The target was a two-component system response regulator from Opitutaceae.

Target sequence: MILYVEDEPDDAFFMARAFKQVAGAPPLRVLVDGELAVGYLEGRPPYSDRAEHPLPRVLLLDLNLPRRSGFEVLEWIRRQPHLQQLPVVVFSSSGRTDDRDRATALGVRRYIQKPTSGLGFVQVARELCGLVA

Starting antibody Fv, with each chain numbered sequentially: VH: DVQLQESGPSLVKPSQTLSLTCSVTGDSITNVRWSWIRKFPGNRLEYMGFVSFEDITYYNPSLKSRISITRDTSKNQYYLDLNSVTTEDTATYYCANGLLEYWGQGTLVTVSA VL: DIVLTQSPATLSVTPGNSVSLSCRASQSVSELLHWYQQKSHESPRLLIKYASQLDSGIPSRFSGSGSGTDFTLSINSVETEDFGMYFCQQLRSVPFTFGGGTKLEIK

A model of the two together, with the target as the first chain:
Amino acid sequence: MILYVEDEPDDAFFMARAFKQVAGAPPLRVLVDGELAVGYLEGRPPYSDRAEHPLPRVLLLDLNLPRRSGFEVLEWIRRQPHLQQLPVVVFSSSGRTDDRDRATALGVRRYIQKPTSGLGFVQVARELCGLVA
Amino acid sequence: DVQLQESGPSLVKPSQTLSLTCSVTGDSITNVRWSWIRKFPGNRLEYMGFVSFEDITYYNPSLKSRISITRDTSKNQYYLDLNSVTTEDTATYYCANGLLEYWGQGTLVTVSA
Amino acid sequence: DIVLTQSPATLSVTPGNSVSLSCRASQSVSELLHWYQQKSHESPRLLIKYASQLDSGIPSRFSGSGSGTDFTLSINSVETEDFGMYFCQQLRSVPFTFGGGTKLEIK
Repeated sequence: MILYVEDEPDDAFFMARAFKQVAGAPPLRVLVDGELAVGYLEGRPPYSDRAEHPLPRVLLLDLNLPRRSGFEVLEWIRRQPHLQQLPVVVFSSSGRTDDRDRATALGVRRYIQKPTSGLGFVQVARELCGLVA
Repeated sequence: DVQLQESGPSLVKPSQTLSLTCSVTGDSITNVRWSWIRKFPGNRLEYMGFVSFEDITYYNPSLKSRISITRDTSKNQYYLDLNSVTTEDTATYYCANGLLEYWGQGTLVTVSA
Repeated sequence: DIVLTQSPATLSVTPGNSVSLSCRASQSVSELLHWYQQKSHESPRLLIKYASQLDSGIPSRFSGSGSGTDFTLSINSVETEDFGMYFCQQLRSVPFTFGGGTKLEIK
């Protein structure tokens, strides 16, 4: 399962469509803000049943999130011993060098700048499926 | 119980390539990030870069295109190549894990004619 | 690059006394700062993770505090094995950068 943290409905919609076009794609779950992401990863109610709410194989994380930013989620993850093996992929419209350098310092697996096309989203979905394999 | 050990030449001539090996024991290098750091005379530390799974790399812009960090997962080793060295590259070179929690013992490399 | 300024450059202390070492960042690094000890002819040893978390096996006389731009490493009742160099390092952004160090020496 891939957990996608994204507050922009259009981007979540395009990613969900892209996953349907990739054969063998894992399930995609979407959370709409950073506090929900921390709650899910920590196993707080309603996410405490890990059979129903498994830890993801990959976290796909937007940097611009309400309540808790993507960087604040990353900083929190780095302090959680049980999450140190979780691959995190930043998926952001930002091309700023500072954002890439901060994400890199926080140990992200990849930094993917959001594409401007549906075909670009399909390519990202394929890349993410390769990380799960 | 991760252990890192640097190996390579202690003397390199200017304009040549400095090549070092880090041997890792106690864990596989395949799915984690591995770093190189150097310490100049006068106690200045410089982060050089890393190699990670799928050969993803980061290089300090201060080293520009002179640096290459590679790995061989079958030998559980990763490598530093620094080309076109000058006397200013004389330093103790350390390998370390990606968050710099575990360091090798360091190897002094002197660059002189 | 994020500049880390350590002070003092040298600190002379009699064993048994307590000391504090300072690290100041040129911009906020939140809590993303490590402290290392390096004795002569040894590699750096991680003491404090994320500003305040004592690394495994490090004596409890070491502690770290601070957030943002101002950080402190404290050594309560310095022992003879504590003499050497101390470095801070930020993890907010690559390239990772280190302070210039504080030399802790016997008075």

All the structures and binding effects described here came from computation, and none was measured.

## Candidate 1: light position 53

The first mutation changed light glutamine 53 to glutamate. This CDR-L2 residue only grazed the target's Arg79. The change improved predicted affinity.

Light Glu53 formed a salt bridge with Arg79, which already paired with light Glu31 in the starting design. Glutamate is nearly the same shape as glutamine but negatively charged, so it probably turned a passing contact into an attraction without needing more room. This candidate became the parent sequence, the base for further mutations.

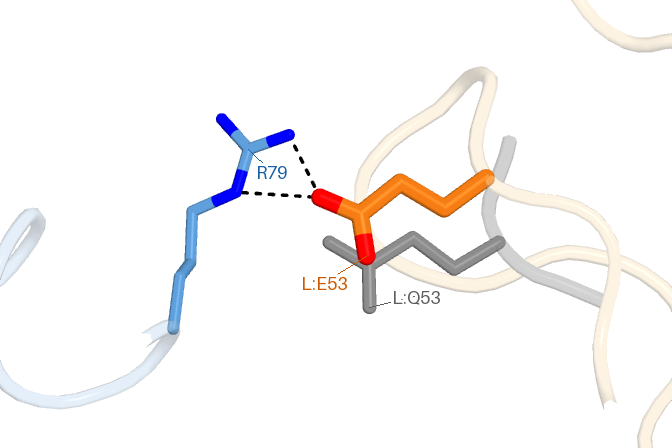
Light glutamine 53 to glutamate beside Arg79, with the old side chain in gray, the new one in orange and the target in blue. Each close-up shows one of several predicted models, with close polar atoms joined by dashes; a bond that most other predictions lack is treated as absent in the text.

## Candidate 2: light position 94

Next came light valine 94 to lysine, in CDR-L3. The valine nestled against Asp101, Thr104 and Ala105 on a target helix, and its backbone hydrogen-bonded to that of Asp101. Relative to the parent sequence, this candidate was predicted to bind far worse.

No reliable complex emerged, so there were no new contacts to inspect. Lysine might seem a natural partner for Asp101, but its long, charged side chain probably could not reproduce valine's compact fit. The mutation was dropped.

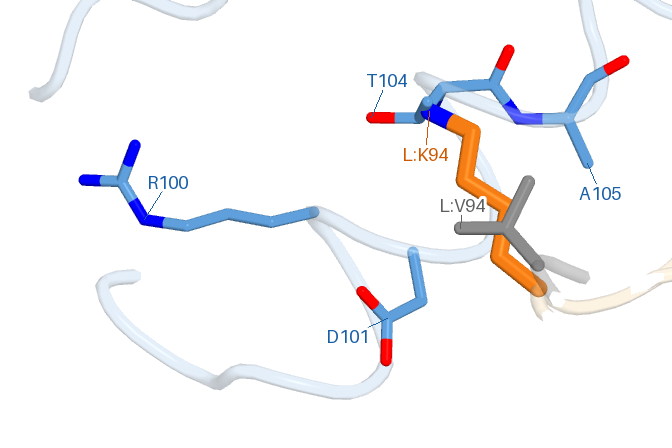
Light valine 94 to lysine, overlaid on the parent's pose near target Arg100, Asp101, Thr104 and Ala105.

## Candidate 3: light position 94

Changing light valine 94 to phenylalanine kept a hydrophobic residue at the same spot against Asp101, Thr104 and Ala105. Introducing it sharply decreased predicted affinity.

The binding arrangement was again uncertain. Being hydrophobic was apparently not enough, and the large ring may have pushed the loop away from the helix. Valine stayed.

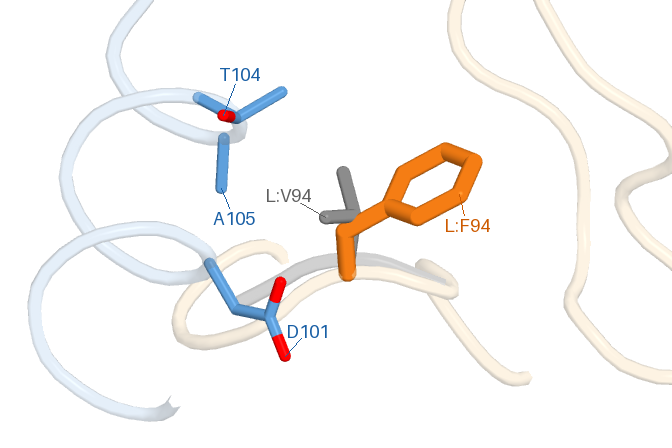
Light valine 94 to phenylalanine, overlaid on the parent's pose near target Asp101, Thr104 and Ala105.

## Candidate 4: light position 94

Light valine 94 to histidine put a smaller, more polar ring in place of the valine that lay along the helix. Computed affinity fell far below that of the parent sequence.

This candidate also lacked a dependable placement and was discarded. Lysine, phenylalanine and histidine differ in chemistry but are all larger than valine, which suggested a site with little spare room.

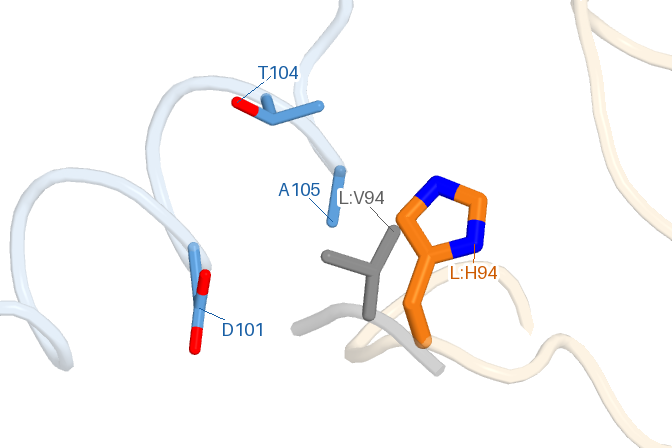
Light valine 94 to histidine, with target Asp101, Thr104 and Ala105.

## Candidate 5: light position 93

One residue earlier in CDR-L3, light serine 93 was changed to arginine. The serine rested against the target's Asp101 and Arg102. The mutation greatly weakened predicted affinity.

The antibody could not be placed on the target with confidence. Arginine may have been too large for a position so close to the helix, and repulsion from Arg102 could have added to the cost. Serine was retained.

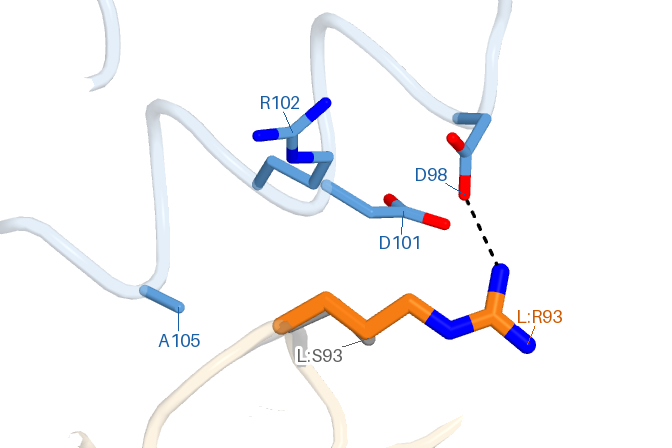
Light serine 93 to arginine, with target Asp98, Asp101, Arg102 and Ala105.

## Candidate 6: light position 50

This candidate changed light tyrosine 50 to isoleucine in CDR-L2, where the tyrosine lay against the target's Arg79. Compared with the parent sequence, it was expected to bind much more weakly.

No trustworthy binding geometry was found. Tyrosine offers arginine a flat aromatic face and carries a hydroxyl for hydrogen bonding. Isoleucine has neither, which may explain the loss. The parent sequence was unchanged.

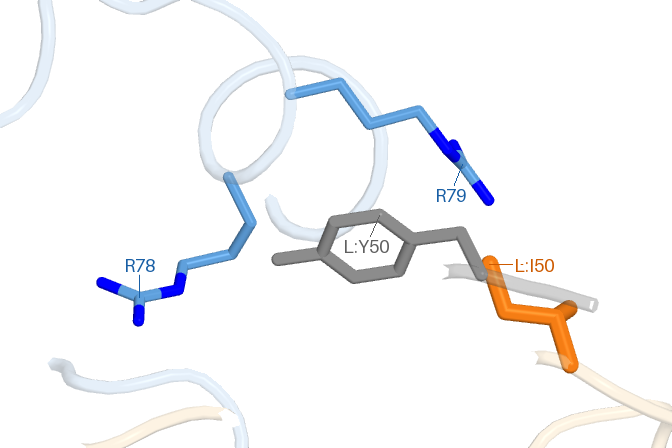
Light tyrosine 50 to isoleucine, with target Arg78 and Arg79.

## Candidate 7: light positions 92 and 94

Two mutations came together: light arginine 92 to leucine and light valine 94 to alanine. Arg92 formed a salt bridge with the target's Asp98 but also pressed against the like-charged Arg102, while Val94 met Asp101, Thr104 and Ala105. Introducing the pair lowered predicted affinity by a large margin.

The modelled complex was too uncertain to interpret. Leucine could offer no polar interaction in place of the salt bridge, and alanine would cover less of the helix. Either could have been responsible, and neither was kept.

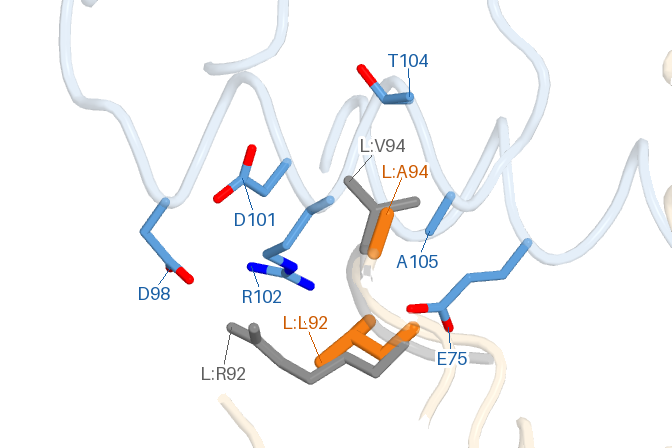
Light arginine 92 to leucine and valine 94 to alanine, overlaid on the parent's pose near target Glu75, Asp98, Asp101, Arg102, Thr104 and Ala105.

## Candidate 8: heavy position 33 and light position 93

Heavy arginine 33 to tyrosine was paired with light serine 93 to threonine. Arg33, in CDR-H1, hydrogen-bonded to the backbone of the target's Thr104 and touched Gly107, while Ser93 sat against Asp101 and Arg102. With both changes, modelled affinity dropped steeply from the parent's level.

No credible docked structure resulted. Tyrosine may have been unable to reach the backbone as arginine did, or threonine's extra methyl group may have crowded CDR-L3. The effects could not be separated, and both mutations were dropped.

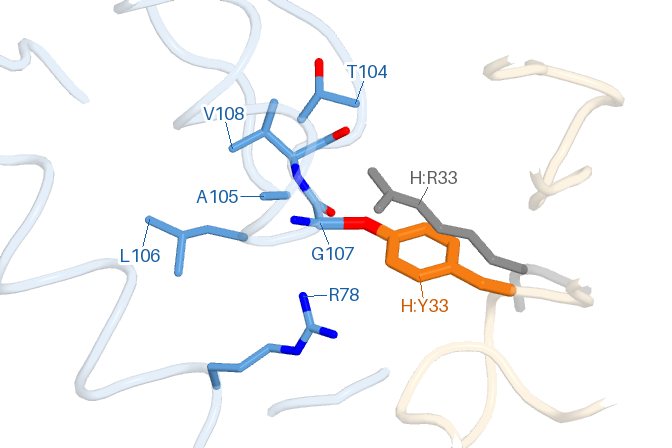
Heavy arginine 33 to tyrosine, with target Arg78, Thr104, Ala105, Leu106, Gly107 and Val108.

## Candidate 9: light position 93

Light serine 93 to tyrosine placed a ring where the serine had met Asp101 and Arg102. This substantially weakened predicted affinity.

Again the binding mode was unresolved. Neutral tyrosine fared poorly just as charged arginine had, so size was the simplest shared explanation. Serine remained.

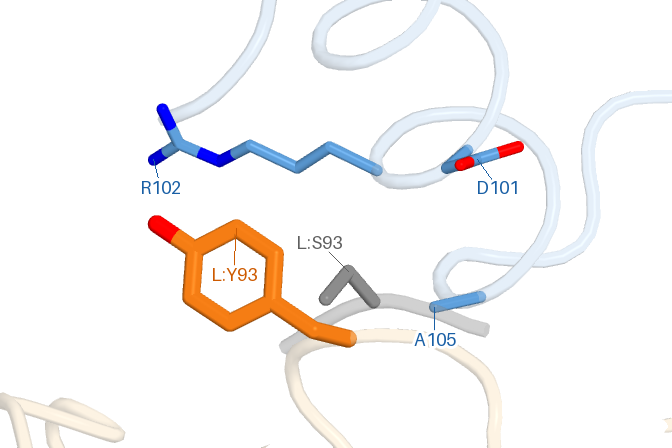
Light serine 93 to tyrosine, with target Asp101, Arg102 and Ala105.

## Candidate 10: heavy position 56 and light position 92

This candidate combined heavy isoleucine 56 to glutamine with light arginine 92 to tyrosine. Ile56, in CDR-H2, only brushed the target's Arg109. Arg92 paired with Asp98 while lying close to the positive Arg102. Relative to the parent sequence, the candidate was predicted to bind better.

Light Tyr92 lay against Arg102 and hydrogen-bonded to it, while heavy Gln56 made only glancing contact with Arg109 and Arg110. The Asp98 salt bridge disappeared, as did the contact between light Ser93 and Asp101. Replacing a repulsion with a hydrogen bond plausibly outweighed those losses, although neither mutation was tested alone. Both entered the parent sequence.

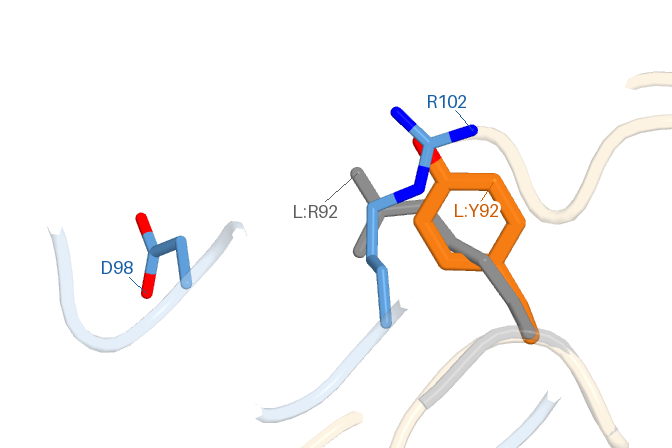
Light arginine 92 to tyrosine, with target Asp98 and Arg102.

## Candidate 11: heavy positions 32 and 54

Heavy valine 32 to tyrosine came with heavy glutamate 54 to threonine. Val32, in CDR-H1, had no consistent contact with the target, whereas Glu54, in CDR-H2, formed a salt bridge with Arg109. Introducing these mutations greatly decreased predicted affinity.

Tyr32 reached the target's Gln85, and Thr54 touched and hydrogen-bonded to Arg109. Those new contacts probably could not make up for losing a negative charge beside Arg109 and Arg110, though the bulky tyrosine may also have contributed. Neither was carried forward.

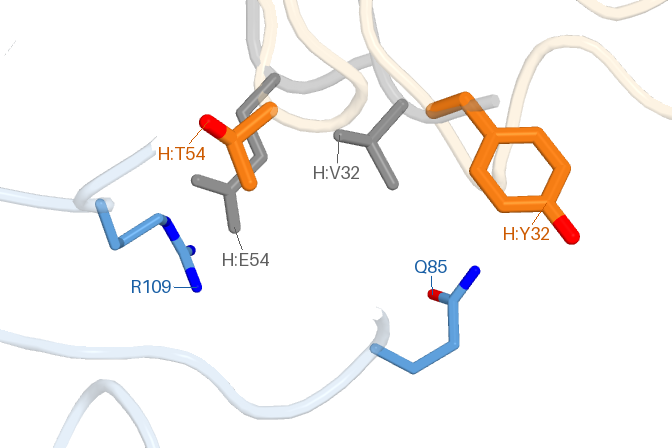
Heavy glutamate 54 to threonine and valine 32 to tyrosine, with target Gln85 and Arg109.

## Candidate 12: light position 91

Back in CDR-L3, light leucine 91 was changed to alanine. The leucine had only marginal contact with the target's Ala105. Computed affinity rose above that of the parent sequence.

Light Ala91 made the same faint contact, so the contacts did not explain the gain. A smaller side chain may have let the loop settle more comfortably. The mutation joined the parent sequence.

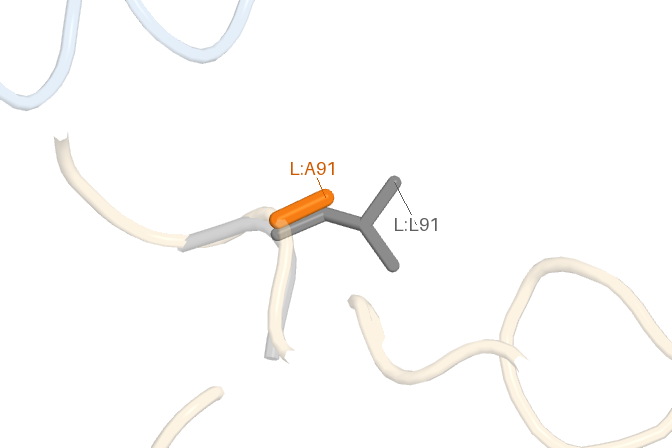
Light leucine 91 to alanine, with no target residue close enough to be drawn.

## Candidate 13: heavy position 53 and light position 50

Heavy phenylalanine 53 to arginine was combined with light tyrosine 50 to tryptophan. Phe53 skimmed the target's Arg109. Tyr50 by now lay against Arg78 and Arg79 and hydrogen-bonded to the backbone of Arg78. The pair weakened predicted affinity.

Trp50 still touched both arginines but lacked the hydrogen bond, and Arg53 found no lasting partner. Heavy Thr30, Val32 and Leu99 gained contacts with the target's Gln84, Arg109 and Arg78, respectively, while heavy Glu54 lost its salt bridge to Arg110. The missing polar interactions, or the added positive charge near an arginine-rich surface, could account for the decline. Both mutations were set aside.

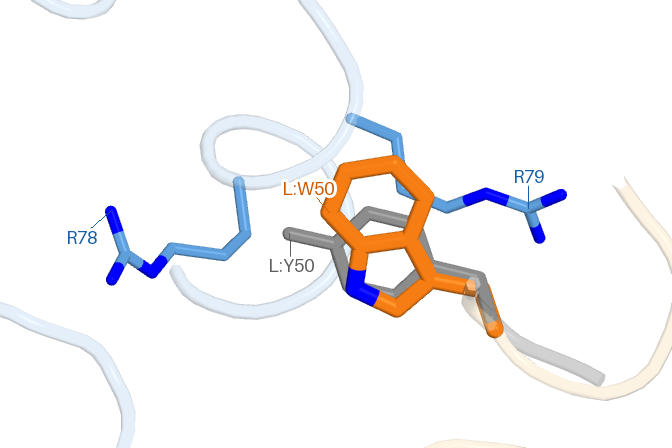
Light tyrosine 50 to tryptophan, with target Arg78 and Arg79.

## Candidate 14: heavy position 32

Heavy valine 32 to glycine removed a side chain that had no regular partner on the target. The candidate was expected to bind about as well as the parent sequence.

Gly32 likewise made no persistent contact. Heavy Glu54 lost its contact and salt bridge with Arg109, without a clear overall cost. The valine side chain seemed to contribute little, but the parent sequence was kept.

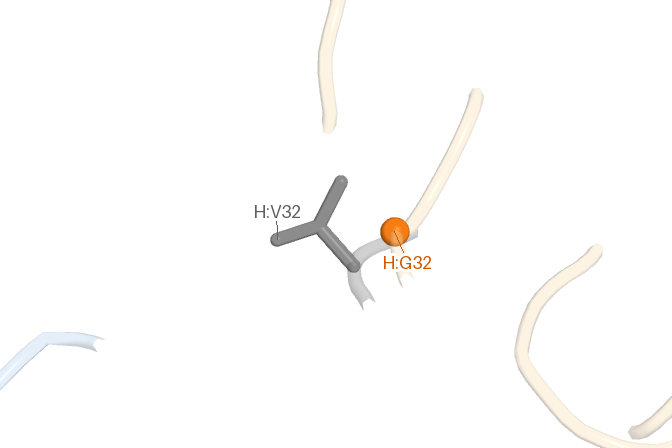
Heavy valine 32 to glycine, with no target residue close enough to be drawn.

## The resulting design

Candidate 12 was the best overall. It carried light glutamine 53 to glutamate, leucine 91 to alanine and arginine 92 to tyrosine, plus heavy isoleucine 56 to glutamine. Its interface was modelled with confidence, and it was predicted to bind far better than the starting antibody.

Final sequence: VH: DVQLQESGPSLVKPSQTLSLTCSVTGDSITNVRWSWIRKFPGNRLEYMGFVSFEDQTYYNPSLKSRISITRDTSKNQYYLDLNSVTTEDTATYYCANGLLEYWGQGTLVTVSA VL: DIVLTQSPATLSVTPGNSVSLSCRASQSVSELLHWYQQKSHESPRLLIKYASELDSGIPSRFSGSGSGTDFTLSINSVETEDFGMYFCQQAYSVPFTFGGGTKLEIK

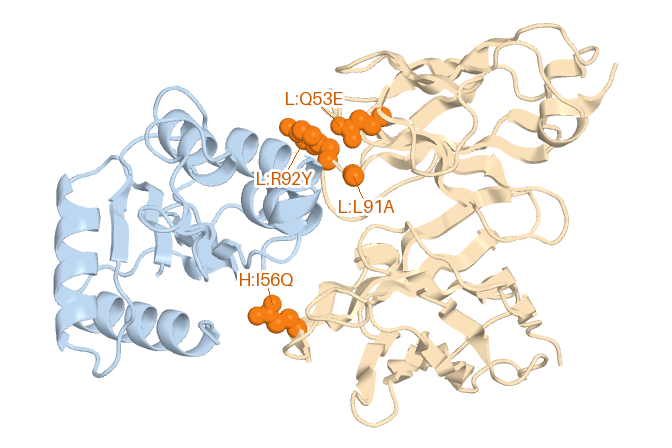
The final complex, with the target in pale blue, the antibody in pale orange and the mutated side chains as orange spheres.

## What this target wants

The predictions favored acidic and tyrosine partners for the target's arginines. Light Glu31 and Glu53 paired with Arg79, and heavy Glu54 with Arg109 and Arg110. Light Tyr50 and Tyr92 combined ring contact with hydrogen bonding, to the Arg78 backbone and to Arg102, respectively.

Along the helix bearing Asp101 to Leu106, the predictions favored compact residues at light positions 91, 93 and 94: alanine, serine and valine. Heavy Arg33 hydrogen-bonded to the Thr104 backbone and was replaced only in a pair. Heavy Phe50 and light Leu32 and Phe96 supplied hydrophobic contact, and light Ser30 hydrogen-bonded to Glu75, but these were never varied.

The changes to avoid, as far as the predictions showed, were enlarging light Ser93 or Val94 and replacing light Tyr50. With less certainty, they also argued against removing heavy Glu54's charge or adding positive charge near the target's arginines.